Client: The target is a bacterial acyl carrier protein, with this sequence: MDSIFNKVRSIVAEQLGVDEEEITPNTSFEDLNADSLDIVELIMALEEEFDIEIPDEDAEKLTTVGAAVEYIREHIK

The starting design is an 89-residue minibinder: SERAFRAIRREFLVQVFDRFADKDDHIIARILIKLLRRGRPGVDVEATVREVLREEGTEEDFADPEDLDDLISIYRGYIEAVEAELARQ

The two are predicted to dock like this:
């Protein structure tokens, strides 16, 4: 069980009000009906949890849960 | 407390997205992330807003003085709320 994936899934579920069961690596934030405010809060929550900064250029590419997990895995200090 | 700071942050986000609904949501989101990262007690509020708009290349989007003044005012309210919550701890 991937601990980074589990943490991201939990954060996304809480922020967007969805069941963790609905979330797979291929799940997009658009599929979960995230609006721009949700995305800002999600970015802030991920940065706080993993102690990273996600530049705008990179944040635009994080359209799925799996993409976010892989980004975090590559940038955790 | 952490819940209090998250509530202060959410209120700030709601105010900005509501006020600037006429603007591109992606532009607003990028500005807000930078403002939140720099939102520490004692910041020069106006200078910080102007720096972020310059960095994002969005000064023209806020060329209307009312837009700029309103963004500064909302951010000042956020900073003041953060300062007040810290003083309670």
């Amino acid at each position: 069980m991937d601990s980074i994936f589990n943490k991201v899934r939990s954060i996304v579920a809480e922020q967007l009000g969805v069941d963790e069961e609905e979330i797979t690596p291929n799940t997009s934030f658009e599929d979960l009906n995230a609006d721009s405010l949700d995305i800002v809060e999600l970015i802030m929550a991920l940065e706080e949890e993993f102690d990273i900064e996600i530049p705008d250029e990179d944040a635009e590419k994080l359209t799925t849960v799996g993409a976010a997990v892989e980004y975090i895995r590559e940038h955790i200090k | 407390s952490e819940r209090a700071f998250r509530a202060i942050r959410r209120e700030f986000l709601v105010q900005v997205f509501d006020r600037f609904a006429d603007k591109d949501d992606h532009i607003i989101a990028r500005i807000l992330i930078k403002l939140l990262r720099r939102g520490r007690p004692g910041v020069d509020v106006e200078a910080t807003v102007r720096e972020v708009l310059r960095e994002e290349g969005t000064e023209e989007d806020f060329a209307d003085p009312e837009d700029l003044d309103d963004l500064i005012s909302i951010y000042r309210g956020y900073i003041e709320a953060v300062e007040a919550e810290l003083a309670r701890q």

Where does it sit on the target?

Consultant: On a largely helical site. The target's L37, V40 and M44 form a hydrophobic patch, with S36 and the acidic E41, E47, E48, E53, D56 and E60 around it. The binder meets it mainly through helices 1 and 2. All structures and binding effects here are computed, not measured. Each round starts from the best design so far, the incumbent.

Client: Round 1 pairs L13->A with F17->M in binder helix 1. L13 rests against the target's L37, V40 and E41, and F17 against its S36, L37 and V40. Tell me what the pair does to predicted affinity.

Consultant: Lowers it sharply, so the start stays. No reliable bound arrangement emerges. Both swaps probably thin the cover over the hydrophobic patch, but their effects can't be separated.

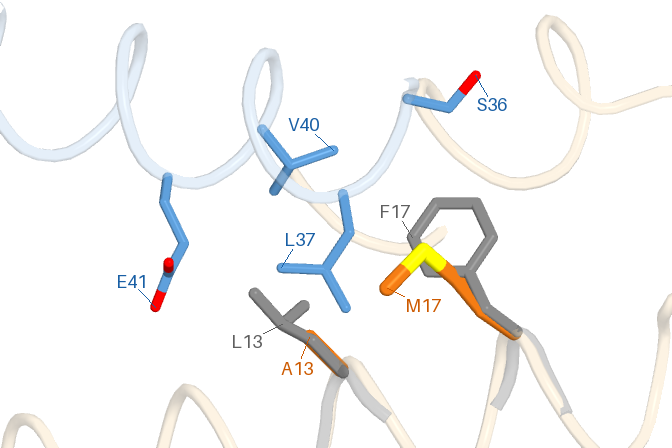
L13->A and F17->M laid onto the earlier pose, with old side chains gray, new ones orange, and target S36, L37, V40 and E41 blue. Here and below, any dashes link polar atoms that lie close in one sampled model; the description keeps to bonds found in a majority of the models.

Client: Round 2 is V16->A, at a helix 1 position with no lasting target contact. Is this variant predicted to bind more strongly than the incumbent?

Consultant: No, about equally, and it isn't kept. Alanine makes no lasting contact either, which likely explains the indifference.

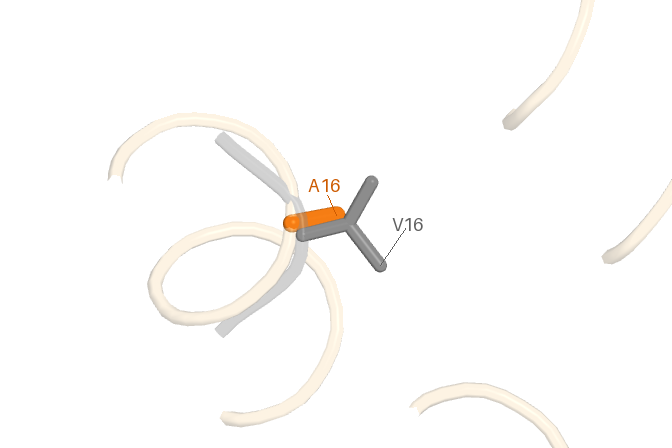
V16->A, with no target residue near enough to draw.

Client: Round 3 is R37->Y in helix 2. The arginine forms a salt bridge with target E47 and a hydrogen bond to the backbone of target I54. Does this improve modelled binding?

Consultant: No, it's a large regression, and R37 stays. The variant can't be placed with confidence. A rigid, bulky tyrosine may fit poorly where the flexible arginine reaches its polar partners.

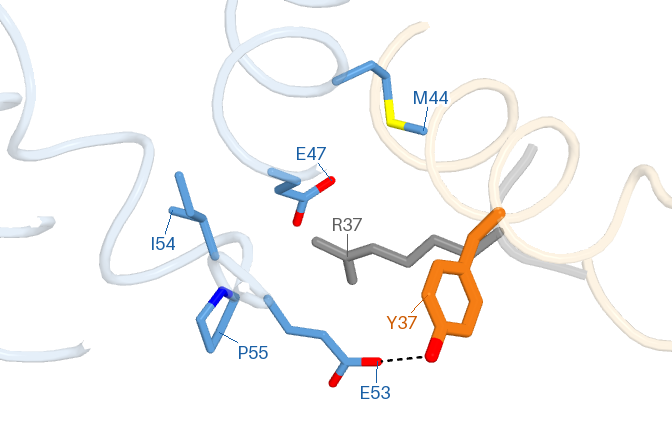
R37->Y beside target M44, E47, E53, I54 and P55.

Client: Round 4 is L13->V, at the leucine lying against target L37, V40 and E41. What does it do to predicted affinity?

Consultant: Lowers it, so leucine stays. Valine still meets target L37 and V40 but loses E41, whose salt bridge shifts from binder R10 to R9. It seems suitably hydrophobic but too short.

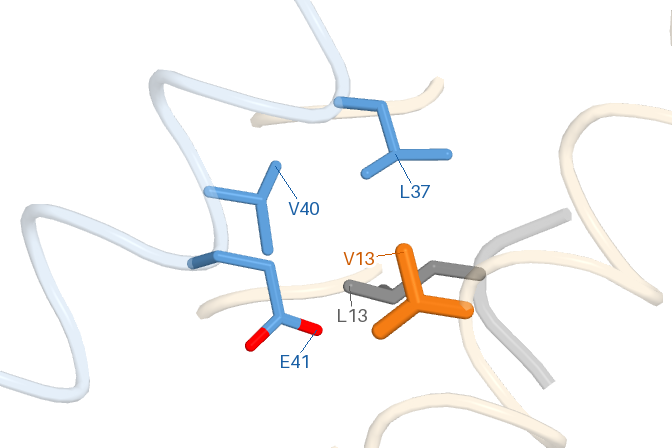
L13->V beside target L37, V40 and E41.

Client: Round 5 changes that same leucine on the hydrophobic patch, L13->F. Is this expected to be a stronger binder?

Consultant: No, far weaker, and it's dropped. There is no dependable pose to inspect, but the ring may be too large for the space leucine fills.

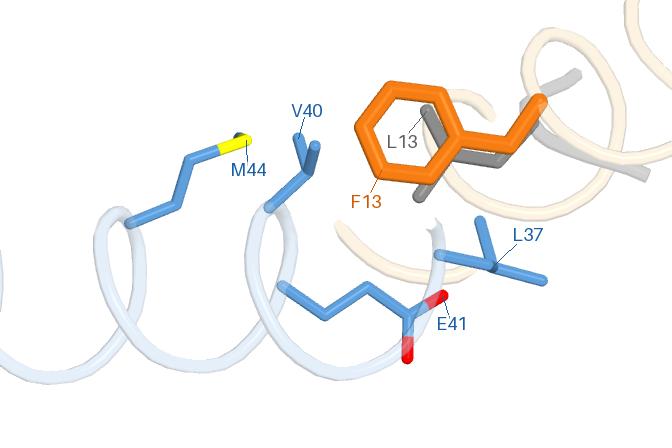
L13->F beside target L37, V40, E41 and M44.

Client: Round 6 is D25->V in helix 2, where the aspartate sits against target S36. Is that an improvement in predicted binding?

Consultant: No, a large regression, so D25 remains. Valine only grazes the serine. Aspartate can accept a hydrogen bond from serine, and losing that polar match may be the cost.

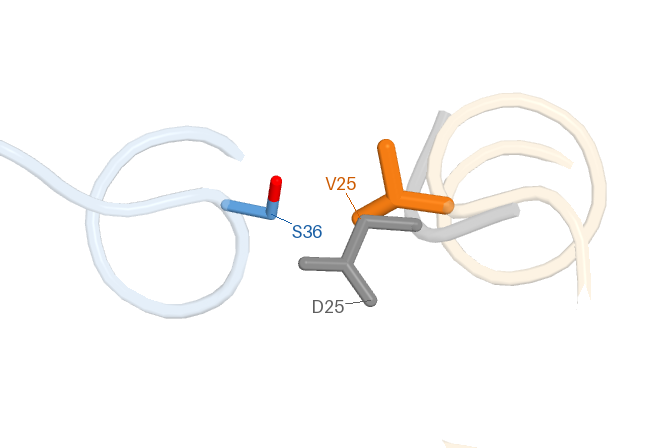
D25->V beside target S36.

Client: Round 7 combines D25->H and K34->I in helix 2. D25 contacts target S36, while K34 just brushes target D56. Tell me what they do to computed affinity.

Consultant: They lower it greatly, and neither is kept. With no trustworthy pose, contacts can't explain it. Losing D25 is a suspect, given round 6, though the lysine swap may contribute.

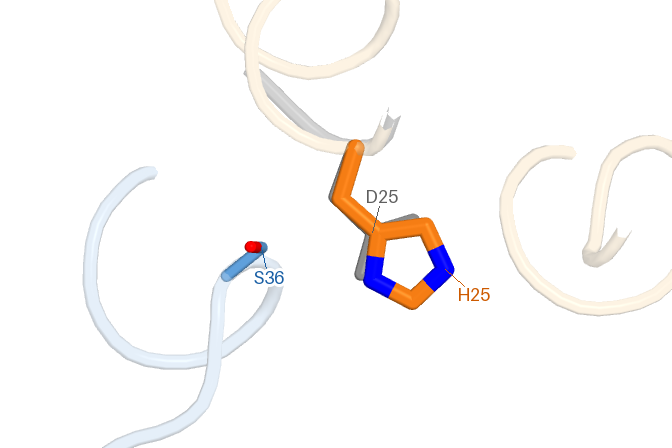
D25->H beside target S36.

Client: Round 8 is D25->L alone, again replacing the aspartate against target S36. Is it a stronger binder in the predictions?

Consultant: No, much weaker, so the incumbent holds. Leucine hardly reaches the serine despite being longer than valine. That suggests the position needs aspartate's chemistry more than hydrophobic bulk.

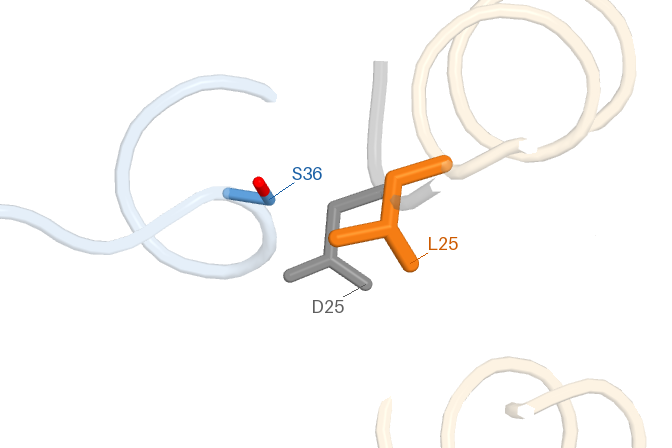
D25->L beside target S36.

Client: Round 9 brings K34->M and L36->I in helix 2. K34 skims target D56, and L36 leans on target M44. Do they improve modelled binding?

Consultant: No, it's a regression, and both are dropped. Methionine finds no stable contact. Isoleucine still meets target M44, as binder I33 now does too. Either the lost positive charge near an acid or isoleucine's branching, less comfortable in a helix, could be responsible.

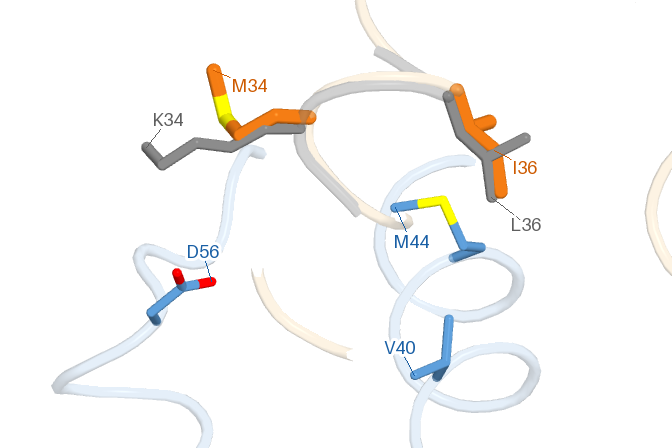
L36->I and K34->M beside target V40, M44 and D56.

Client: Round 10 is D25->M with L36->F, whose old side chains touch target S36 and M44 respectively. What happens to predicted affinity?

Consultant: It falls steeply, and the start remains the incumbent. No convincing complex is predicted. Removing D25 could be enough to explain that, so the phenylalanine can't be judged separately.

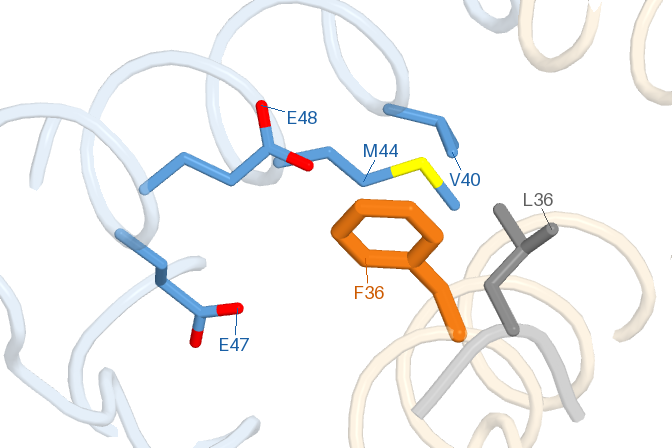
L36->F beside target V40, M44, E47 and E48.

Client: Round 11 is K34->H, at the lysine that only brushes target D56. Is this variant predicted to bind more strongly?

Consultant: Yes, more strongly, and it becomes the incumbent. Histidine both lies against target D56 and hydrogen-bonds to it. Its compact ring probably holds a donor in place better than a long, mobile lysine does.

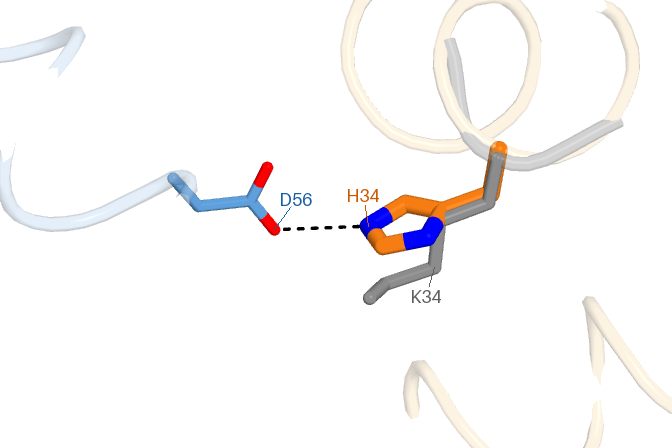
K34->H beside target D56.

Client: Round 12 pairs R3->H with L13->W in helix 1. R3 has no regular target contact, while L13 nestles among target L37, V40 and E41. Is that an improvement in computed binding?

Consultant: No, a large regression, and neither carries forward. The binder's placement becomes uncertain. Crowding by tryptophan would agree with the phenylalanine result in round 5, although this round doesn't isolate it.

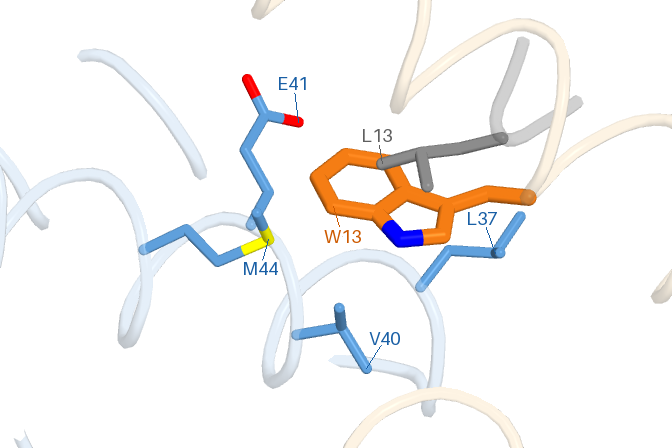
L13->W beside target L37, V40, E41 and M44.

Client: Round 13 is H34->Q, replacing the histidine that packs against and hydrogen-bonds to target D56. Tell me what it does to expected affinity.

Consultant: Lowers it, so H34 stays. Glutamine keeps the hydrogen bond but loses the packing, which suggests that the ring's fit matters along with its ability to bond.

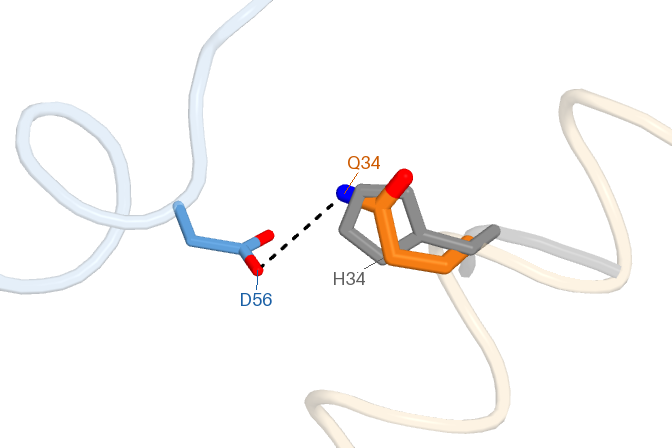
H34->Q beside target D56.

Client: Round 14 is R30->K in helix 2, where the arginine lies against target D56. Is it modelled as a stronger binder?

Consultant: No, roughly equivalent, and R30 is retained. Lysine lies against the same aspartate. Apparently either long, positive side chain serves here.

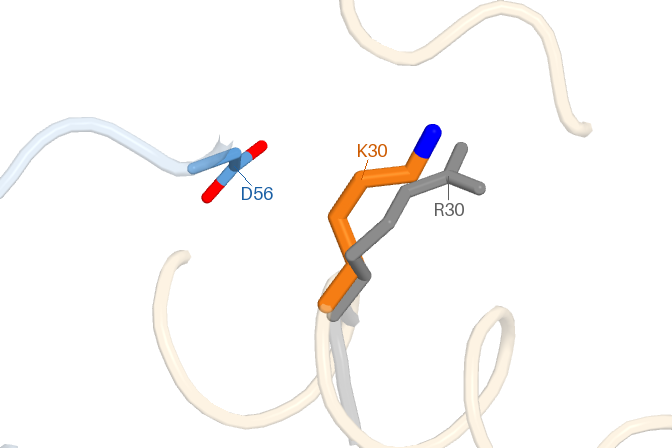
R30->K beside target D56.

Client: Round 15 combines R37->H with I74->L. In the incumbent, R37 forms salt bridges with target E47 and E53, rests on E53, and hydrogen-bonds to the target's I54 backbone. I74, in binder helix 5, has no persistent target contact. Does the pair improve predicted binding?

Consultant: Yes, it's an improvement, and both swaps carry forward. H37 hydrogen-bonds to target E47 and sits against E47 and E53, while L74 still has no persistent contact. Binder R30 gains a salt bridge with target E60, and binder I33 gains contact with target M44 and D56. Histidine, smaller than arginine or tyrosine, may let helix 2 settle more snugly, but the helix 5 swap could act through the fold, so neither gets sole credit.

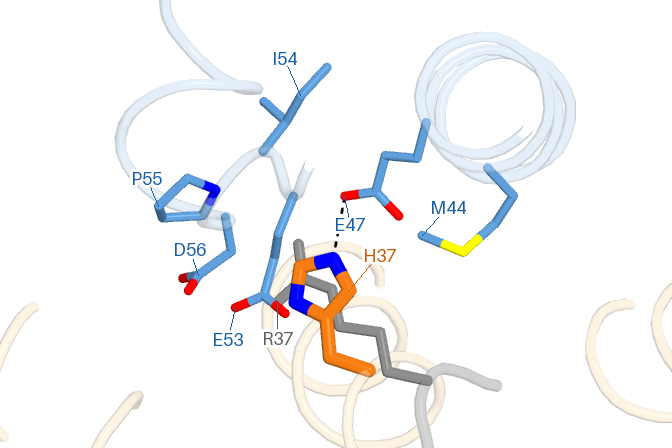
R37->H beside target M44, E47, E53, I54, P55 and D56.

Client: Round 16 is E56->L in binder helix 3. That glutamate sits near the target's E60, another negative charge. What does the swap do to predicted affinity?

Consultant: Raises it, making this the incumbent. Binder L56 only grazes target D56, and the salt bridge from binder R30 to target E60 disappears. With so little new contact, relief of charge repulsion is the likely reason.

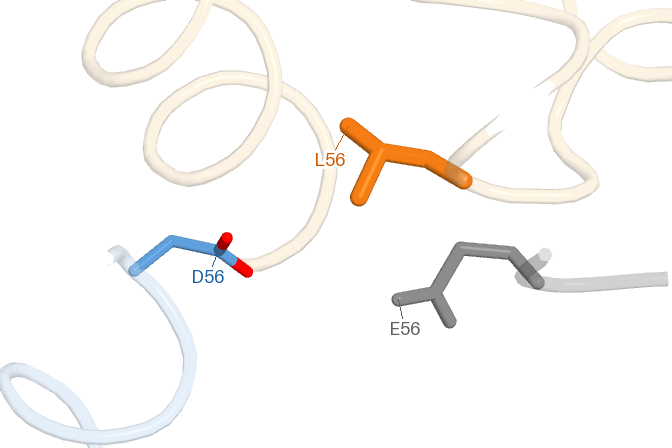
Binder E56->L beside target D56, with the old binder laid onto the new pose.

Client: Which design comes out best overall?

Consultant: The one carrying K34->H, R37->H, E56->L and I74->L. It has a confidently modelled interface and is predicted to bind far better than the start. Its sequence is: SERAFRAIRREFLVQVFDRFADKDDHIIARILIHLLHRGRPGVDVEATVREVLRELGTEEDFADPEDLDDLISLYRGYIEAVEAELARQ

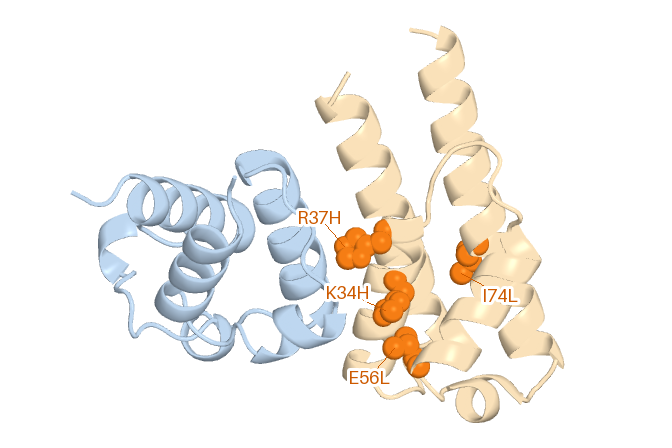
The whole final complex, with the target pale blue, the binder pale orange, and side chains that differ from the start as orange spheres.

Client: So what does this target want from a binder?

Consultant: The predictions favor a closely fitted hydrophobic center, with binder L13, V14, F17, I33 and L36 covering target L37, V40 and M44. At binder position 13 they prefer leucine: valine does worse, and phenylalanine far worse. The evidence for F17 and L36 is less direct, since they change only in paired swaps.

Around that center, they favor polar and positive partners. In the best design, binder R6 and R9 pair with target E48, R10 with target E41, and R30 with target D56, where lysine does about as well. Binder D25 hydrogen-bonds to target S36, and every variant replacing it fares far worse. Histidine suits binder position 34, offering both packing and a hydrogen bond to target D56. Histidine at 37, facing target E47 and E53, is favored too, though seen only alongside L74.

They disfavor a hydrophobic residue at binder position 25, aromatic bulk at 13, tyrosine at 37, and a negative charge at 56 facing the target's own acids.